# Reading a helical binder's interface with GTP-binding protein 8

## The two chains and the site

The target was GTP-binding protein 8 from a percomorph fish, and the chain modelled may be only one domain of it. The binder was a 93-residue helical miniprotein.

Target sequence: MVCFIGRSNVGKSSLIKALFSLTPEVEVRVSKTPGHTKKMNFFRVGKAFTLVDMPGYGHRAPRDFVEMVEPYLYSRKNLVRTFLLVDGSVGLQKADLVALEMCEETRCPYVIVVTKIDKCGRGALLTNLLNLQEVVNSQTTGCFPQPFLISSIHYWGIHLLRCFVAHVTGSVRLKDTSQGGKDANQCH

Starting binder sequence: NDDDDEWAEFLAELERLGAPPHVYAAVSAAMSALEAAEDDDDDDEERLEAIEEAALMVQALEYILDDPDELRDYVDRLVRGEMTGRDAVRDFE

This is the structural model for those sequences.
């Protein structure tokens, strides 16, 4: 199982759509977070793995997000990686730092995914990336050393991210770009 | 550390899959800096951070530069330590 978290409007839904655009046999289940009205989306990829799409956090109350999501992260024994999405066009925000701290406090390895790298000027993007890396180097011990850089519109970095998800889950289906890998899991 | 080992294992798997060359540049820069650090009394943490910075810039430039000759020049200088990631950013400010 892998988990996706990020600020509302970070491009999480667009990224998940792009990740599965070549994987038509994805089953989707919706579940409410315990004690909350916010929803989690479960994307099951055959028998290989499940992606959990957590509700997005806001600017004003990132601690409400932690209260809702952190117990889930601690309770899931089959969670192998958390993916923290950060908007590359604006750079790291205060609410993202709260989410980063939560990821550090959980024992699950995590990686940063920088979205919308096409939505700002080249100099602004590179500056935002250097600032992000300085925070990772000074404030984290559990973050994967290199973030993934994504443009869902231009399909930049999607293949590399698919390969990483397959790597951390031990899944062959995301590496197989073809190919009649039909899920044998037919319902009757 | 365990994260650096996983990074190297992931890049080796990408090589078997025919992944983009910028991934190799990041690994090569890391290996070269570690070898140089053995001969230097300076802070190894600072050198590792410089390698990570260079690798990040290589990854970003692969997407945002259109000219393959310009990209190759930046990659070569970053990987060899002839240019810092901050130096590269200045070219785009």
């Amino acid at each position: 199982m892998v988990c996706f978290i990020g600020r509302s409007n970070v491009g999480k839904s667009s990224l998940i759509k792009a990740l599965f655009s070549l994987t038509p046999e994805v089953e989707v289940r919706v579940s409410k977070t315990p004690g909350h009205t916010k929803k989690m989306n479960f994307f099951r990829v055959g028998k290989a793995f499940t992606l959990v799409d957590m509700p997005g956090y806001g600017h004003r109350a990132p601690r409400d997000f932690v209260e809702m999501v952190e117990p889930y992260l601690y309770s899931r024994k089959n969670l192998v990686r958390t993916f923290l999405l950060v908007d590359g066009s604006v750079g790291l925000q205060k609410a993202d730092l709260v989410a980063l701290e939560m990821c550090e406090e959980t024992r699950c390895p995590y990686v940063i995914v920088v979205t919308k790298i096409d939505k700002c000027g080249r100099g602004a993007l590179l500056t935002n990336l250097l600032n992000l890396q300085e925070v990772v180097n000074s404030q984290t011990t559990g973050c994967f050393p290199q973030p993934f850089l994504i443009s869902s519109i231009h399909y930049w970095g999607i293949h590399l991210l698919r390969c990483f998800v397959a790597h951390v889950t031990g899944s062959v289906r995301l590496k197989d770009t073809s190919q009649g890998g039909k899920d044998a899991n037919q319902c009757h | 550390n365990d994260d650096d080992d996983e990074w190297a294992e992931f890049l080796a798997e990408l090589e078997r899959l025919g992944a983009p060359p910028h991934v190799y540049a990041a690994v090569s820069a890391a290996m070269s800096a570690l070898e140089a650090a053995e001969d230097d009394d300076d802070d190894d943490e600072e050198r590792l951070e410089a390698i990570e910075e260079a690798a990040l810039m290589v990854q970003a430039l692969e997407y945002i530069l259109d000219d393959p000759d310009e990209l190759r020049d930046y990659v070569d200088r970053l990987v060899r330590g002839e240019m810092t990631g901050r130096d590269a950013v200045r070219d785009f400010e």

Everything below, structures and outcomes alike, was computed; nothing was measured in an assay, so whether any of these designs binds is unknown.

The site on the target is mostly greasy, with polar residues at its margins. One target helix offers Arg122, Leu126, Leu129 and Leu130, then Gln133 and Asn137. A second offers Leu160, Cys163, Phe164 and His167. Between them lie the loop residues Phe144, Pro145, Gln146 and Pro147, and the strand residues Phe148 and Leu149. Trp156 and Gly157 sit at one edge.

The binder met this surface with three helices. Helix 1 laid Trp7, Phe10 and Leu14 against the loop and the second target helix, while its Glu6 formed a salt bridge with the target's Arg81. Helix 3 ran Leu56, Met57, Tyr63 and Ile64 along the first target helix and the strand. Helix 5 added Val89 and Phe92 near the target's Leu126 and Arg122.

Each variant was compared with the baseline, meaning the best design so far. That was the starting design at first, and a change was carried forward only if it was predicted to improve on the baseline.

## The margins at Gln146 and His167

The first variant changed the binder by A55L, in the middle of helix 3. Ala55 had only grazed the target's Gln146. What followed for predicted binding was no net effect, and the baseline stood. Leu55 did pack against Gln146, but covering one polar side chain with a modest greasy one apparently added little.

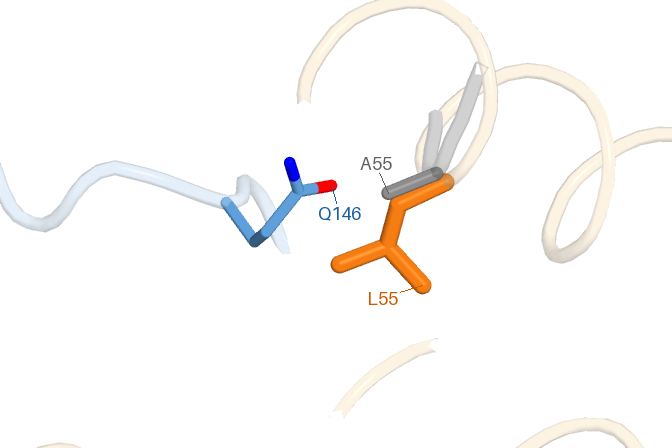
Close-up of A55L beside the target's Gln146, with the old side chain in gray, the new one in orange and the target in blue. Throughout, dashed lines are the polar contacts of just the one model drawn; the description keeps to bonds found in a majority of the models.

The next change was E13G, on helix 1, where Glu13 lay just within reach of the target's His167. Carrying E13G, the binder was, in relation to the baseline, unchanged in predicted binding, so Glu13 stayed. Gly13 has no side chain and made no lasting contact. Since the glutamate had touched so little, there was probably little to lose.

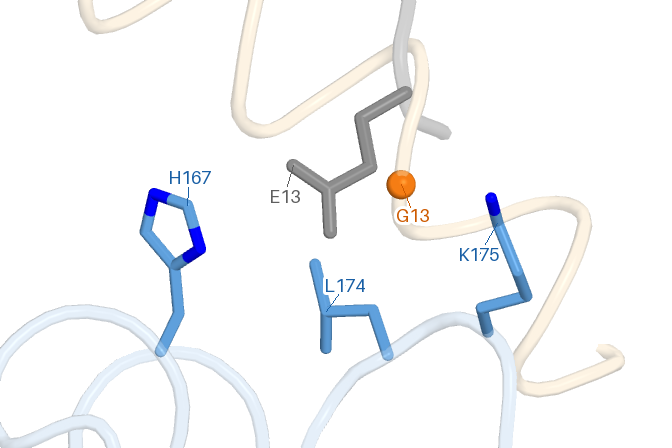
Close-up of E13G with the target's His167, Leu174 and Lys175.

## Helix 5 beside Leu126 and Arg122

V89E put an acid on helix 5 where Val89 had packed on the target's Leu126, Thr127 and Leu130. Set against the baseline, it was predicted to be equivalent, and was not kept. Glu89 still lay along the same three residues and gained a hydrogen bond to the target's Thr127. That polar contact may have offset the cost of placing a charge beside leucines.

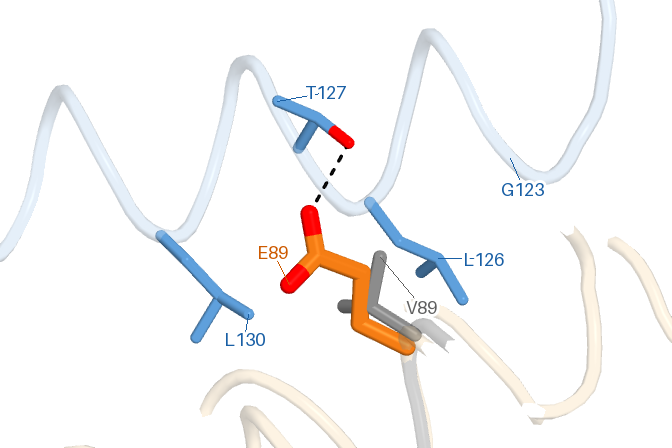
Close-up of V89E with the target's Gly123, Leu126, Thr127 and Leu130.

F92L fell near the end of helix 5, where Phe92 had packed on the target's Arg122 and Leu126. The change had no net effect on predicted binding, and the baseline kept its phenylalanine. Leu92 held on to Arg122 but lost Leu126, and the neighboring Val89 moved off the target's Leu130. A smaller greasy side chain seems to have been enough here.

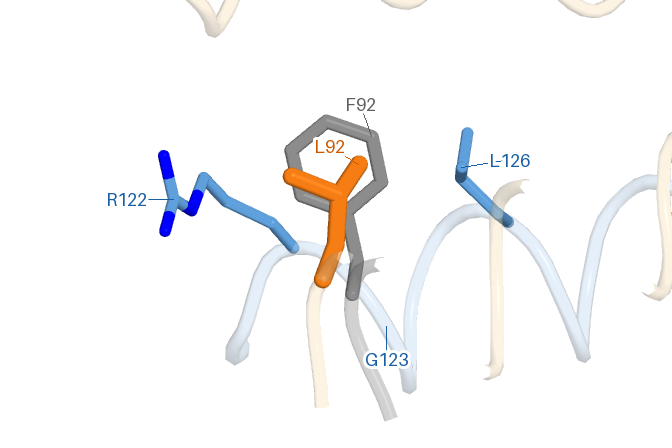
Close-up of F92L with the target's Arg122, Gly123 and Leu126.

## Helices 1 and 3, and the chain end

W7S/M57V trimmed two helices at once. Trp7, on helix 1, had packed on the target's Phe144 and Gln146; Met57, on helix 3, had packed on its Leu126 and Leu130. With both changes the binder was, relative to the baseline, unchanged in predicted binding, and neither was carried forward. Ser7 and Val57 made only glancing contact, and nearby Asp3, Glu6 and Phe10 each lost some packing. The contacts do not explain why so much loss cost nothing.

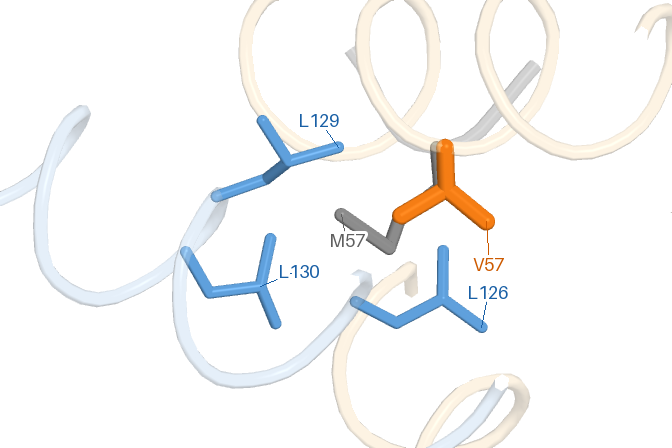
Close-up of M57V with the target's Leu126, Leu129 and Leu130.

L17T came at the far end of helix 1, where Leu17 had only brushed the target's Cys163 and Lys175. Next to the baseline, the variant was predicted to be equivalent, and Leu17 stayed. Thr17 made no steady contact at all. As with E13G, a side chain that was doing little could probably be shortened cheaply.

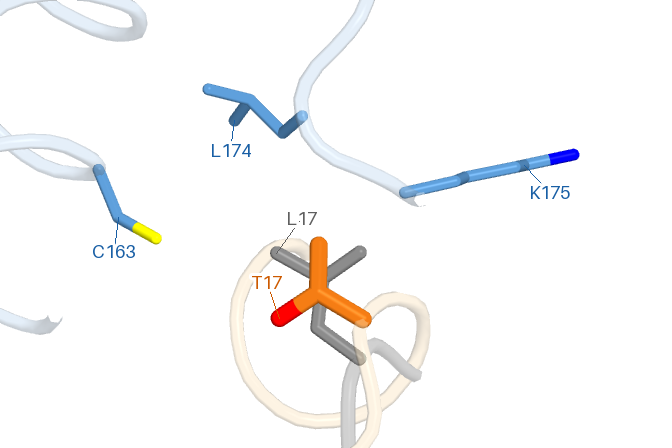
Close-up of L17T with the target's Cys163, Leu174 and Lys175.

E93L altered the binder's last residue, where Glu93 had lain loosely near the target's Thr127. What followed for predicted binding was impairment, and the change was dropped. Leu93 did pack on the target's Gly123, but elsewhere the backbone of Glu52 lost its hydrogen bond to Gln133, and Tyr63 came off Leu149. The new greasy contact evidently did not pay for itself, though the contacts do not show how the chain end would affect helix 3.

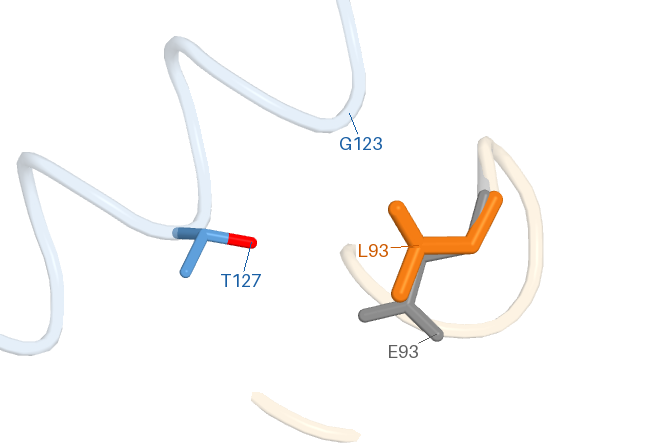
Close-up of E93L with the target's Gly123 and Thr127.

## The aromatic face and the Arg122 corner

F10Y/L17K returned to helix 1. Phe10 had the broadest contact of the helix, touching the target's Phe148, Leu160, Cys163, Phe164 and His167, while Leu17 remained at the margin. Carrying both changes, the binder was unchanged in predicted binding relative to the baseline, which therefore stood. Tyr10 now packed on the target's Phe144 alone, and Lys17 on Cys163. Tyrosine keeps an aromatic ring, which may be why this face tolerated it, but the pair cannot be separated.

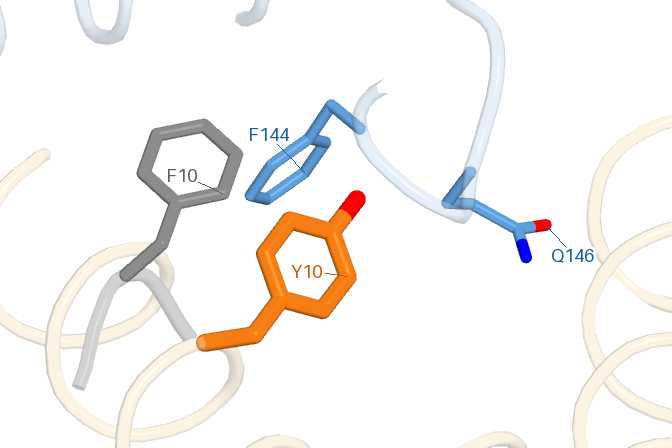
Close-up of F10Y with the target's Phe144 and Gln146, the old binder laid onto the new pose.

I64A/G85K changed helix 3 and helix 5 together. Ile64 had packed on the target's Arg122 and Leu126, and Gly85 had just reached Leu130. Against the baseline, the variant was predicted to be far worse, and it was discarded. The model could no longer place the binder with confidence, so there are no new contacts to interpret. Losing the bulk of isoleucine and adding a charge near leucine are both plausible causes, and this variant does not tell them apart.

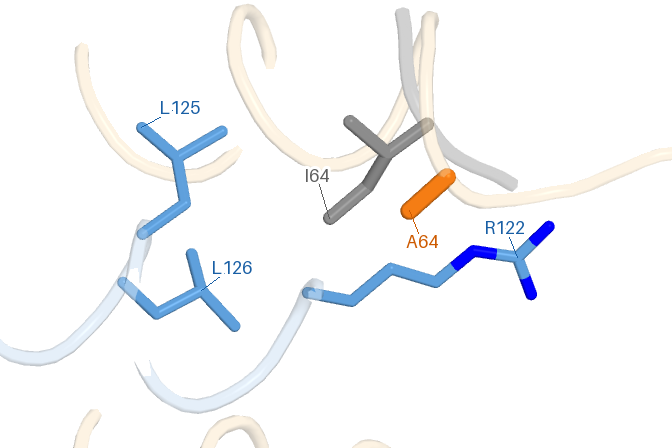
Close-up of I64A with the target's Arg122, Leu125 and Leu126.

D3Y/F92L paired the start of helix 1 with the end of helix 5. Asp3 had packed on the target's Pro145, and Phe92 on Arg122 and Leu126. The two changes together brought no net effect on predicted binding, and the baseline was retained. Tyr3 kept Pro145 and added the target's Gly142, while Leu92 again kept only Arg122. The wider reach of tyrosine may have been balanced by packing lost around the target's Leu126 and Leu130.

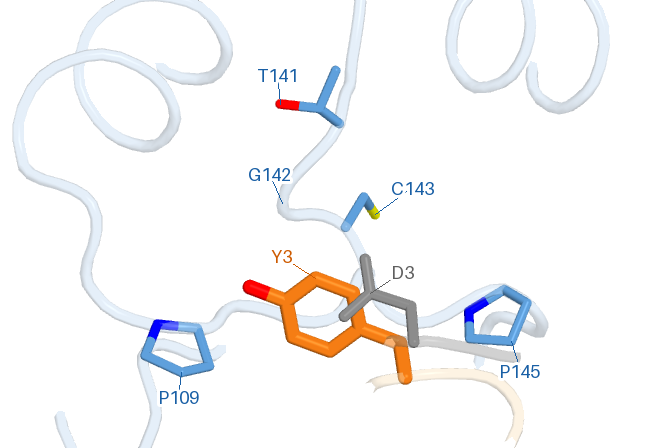
Close-up of D3Y with the target's Pro109, Thr141, Gly142, Cys143 and Pro145.

F92R then placed a long, positively charged side chain at that same helix 5 position, in place of the phenylalanine on the target's Arg122 and Leu126. Carrying it, the binder was, in relation to the baseline, severely impaired in predicted binding, and Phe92 stayed. No trustworthy placement of the complex came back. An arginine here would bring like charge toward the target's Arg122, which leucine did not do, and that is a likely reason for the difference.

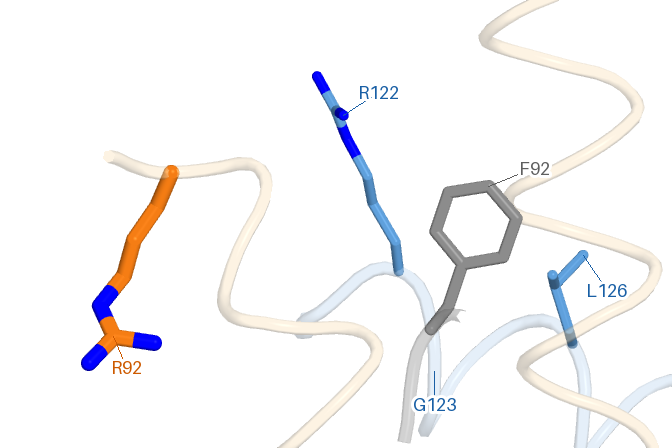
Close-up of F92R with the target's Arg122, Gly123 and Leu126, the variant laid onto the earlier design's pose.

## Helix 3 from Asn137 to Trp156

W7L/E52L swapped two side chains facing the target's loop. Trp7 had packed on Phe144 and Gln146, while Glu52 had met Gln133 and Gln146 through hydrogen bonds from its backbone. Measured against the baseline, the variant was predicted to be equivalent, and neither leucine was kept. Leu7 packed on the target's Phe144 and Pro145, and Leu52 also reached Pro145. Fresh greasy contact with the proline may have made up for the hydrogen bonds that were lost.

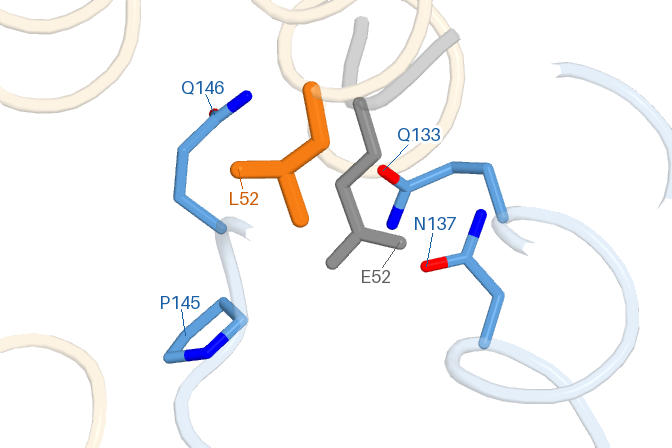
Close-up of E52L with the target's Gln133, Asn137, Pro145 and Gln146.

A55F revisited the middle of helix 3, where the baseline's Ala55 still only skimmed the target's Gln146. What followed for predicted binding was enhancement, and Phe55 became part of the new baseline. It packed on Gln146, and Glu52 beside it now packed on Pro145, although Tyr63 lost Leu149. Leucine had reached the same glutamine without any gain, so the larger, flat aromatic ring is the likelier source of the benefit than the contact alone.

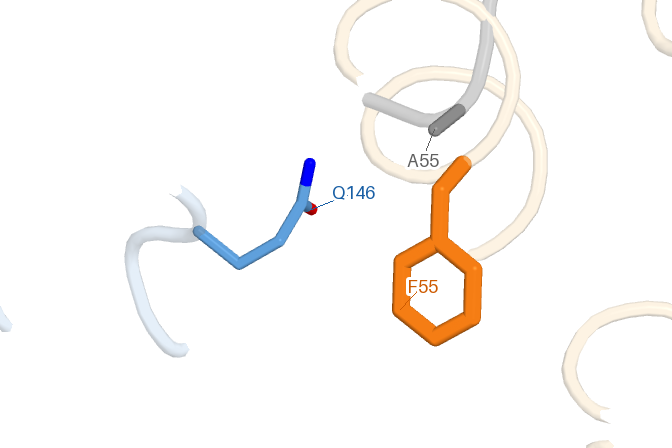
Close-up of A55F with the target's Gln146.

E49Q, near the start of helix 3, took the charge off a side chain that had packed on the target's Asn137. Carrying E49Q, the binder was impaired in predicted binding relative to the new baseline, and Glu49 was kept. Gln49, nearly the same size, only grazed Asn137. The weaker contact fits the result, and it suggests that the negative charge helped at this polar margin.

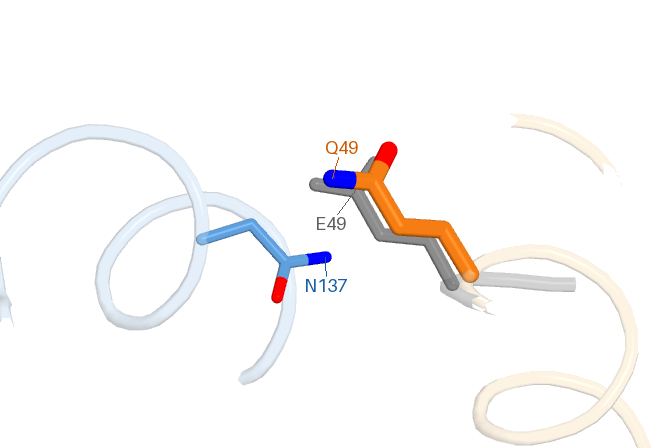
Close-up of E49Q with the target's Asn137.

A60P/Y63H changed the later half of helix 3. Ala60 had lain lightly against the target's Leu126, Leu129 and Leu149. Tyr63 had packed on its Ile117 and Trp156, with a side-chain hydrogen bond to the backbone of Gly157. Compared with the baseline, this variant was predicted to be far worse, and both changes were dropped. The pose was no longer reliable enough to read contacts from. Proline commonly disrupts a helix when placed inside one, which makes it a strong suspect, but the loss of tyrosine cannot be ruled out.

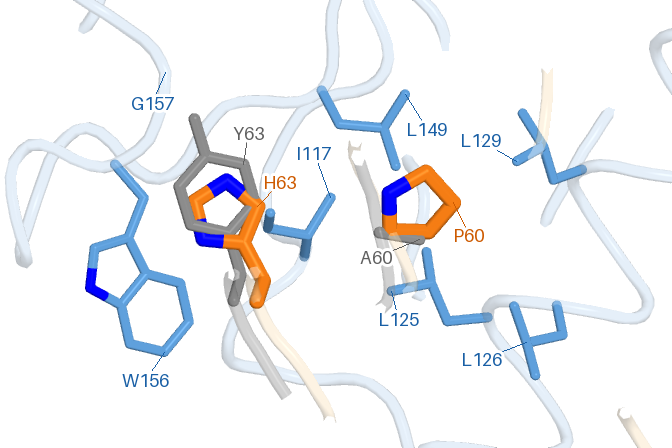
Close-up of Y63H and A60P with the target's Ile117, Leu125, Leu126, Leu129, Leu149, Trp156 and Gly157.

## The helix 1 loop and the second target helix

A19V/I64L joined a loop residue to a helix 3 residue. Ala19, just after helix 1, had touched nothing steadily, and Ile64 had packed on the target's Arg122 and Leu126. The changes had no net effect on predicted binding, and the baseline went on without them. Val19 found the target's Cys163, and Leu64 kept both earlier partners while adding Leu125. Leucine is as greasy as isoleucine and of equal size, which fits its being tolerated.

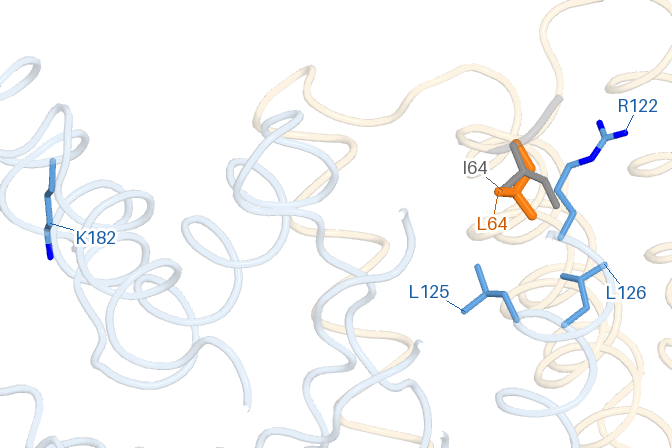
Close-up of I64L with the target's Arg122, Leu125, Leu126 and Lys182.

E13S/V23N combined helix 1 with the loop that follows it. In the current baseline Glu13 hydrogen-bonded to the target's His167, while Val23 had no steady contact. Carrying both, the binder was improved in predicted binding relative to the baseline, and both were taken forward. Ser13 kept the bond to His167. Nearby, Leu17 now packed on the target's Cys163 and His167, and the backbone of Gly18 hydrogen-bonded to His159, while Phe10, Glu52 and Ile64 each lost a contact. The smaller serine may have let the end of helix 1 settle closer, but Asn23 came with it and its share is unknown.

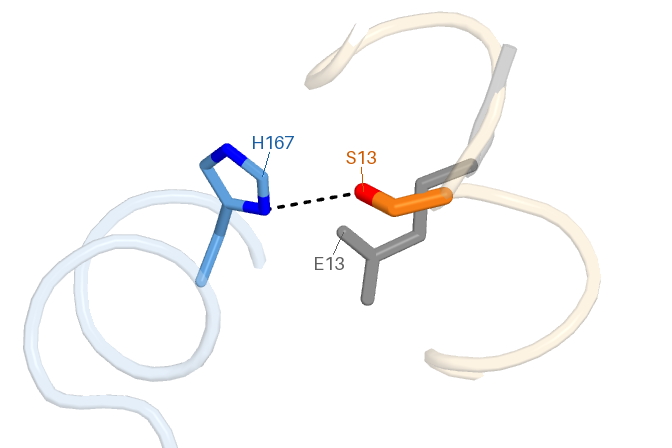
Close-up of E13S with the target's His167.

E9A/E52L tested helices 1 and 3 together. Glu9 had packed on the target's His167, and Glu52 again held Gln133 and Gln146 through its backbone. Beside the new baseline, the variant was predicted to be worse, and neither change was kept. Ala9 barely met His167, and Leu17 lost that histidine too, although Leu52 packed on Pro145 and Gln146. Weaker cover of His167 is a reasonable explanation, since E52L had been neutral when paired with W7L, but that was in an earlier baseline.

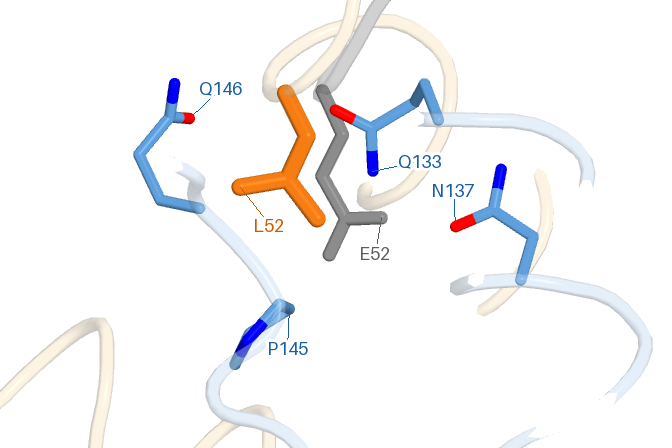
Close-up of E52L with the target's Gln133, Asn137, Pro145 and Gln146.

The best design overall therefore carried A55F/E13S/V23N, and it was predicted to bind better than the starting design.

Final binder sequence: NDDDDEWAEFLASLERLGAPPHNYAAVSAAMSALEAAEDDDDDDEERLEAIEEAFLMVQALEYILDDPDELRDYVDRLVRGEMTGRDAVRDFE

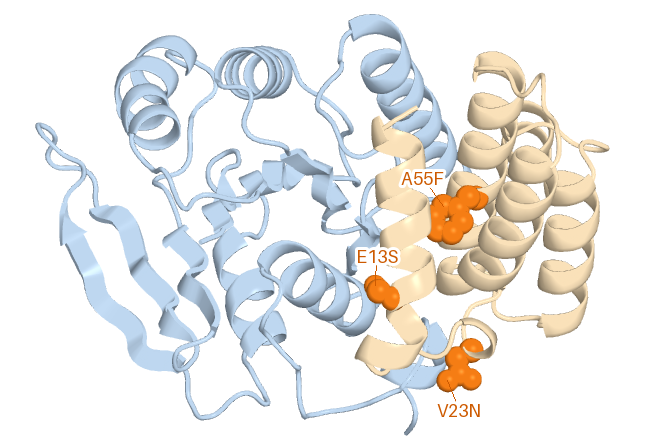
The whole final complex, target pale blue and binder pale orange, with the side chains that differ from the start shown as orange spheres.

## What this target wants from a binder

The predictions favor a greasy binder face with selected polar contacts at its rim. Over the target's Gln146, position 55 favored a broad aromatic side chain; leucine gave no gain. At the Arg122 and Leu126 corner, position 92 accepted phenylalanine or leucine but not arginine, so positive charge is best avoided there. Position 64 seems to want a branched greasy side chain: leucine was tolerated beside A19V, while alanine appeared only in a failing pair.

Along helix 1, position 10 kept its predicted standing with either aromatic ring tried, though the tyrosine came with L17K. Near His167, a small polar residue at 13 looks favorable, with Asn23 perhaps sharing the credit, and Glu9 is probably worth keeping. At the polar rim, Glu49 beside Asn137 was favored over glutamine.

Tyr63, which reaches Trp156 and Gly157, is best left alone, as is the helix around position 60, where proline is a poor risk. Glu93 is better not replaced by leucine. Positions 7, 52 and 89 looked more forgiving, though 7 and 52 were only ever changed in company.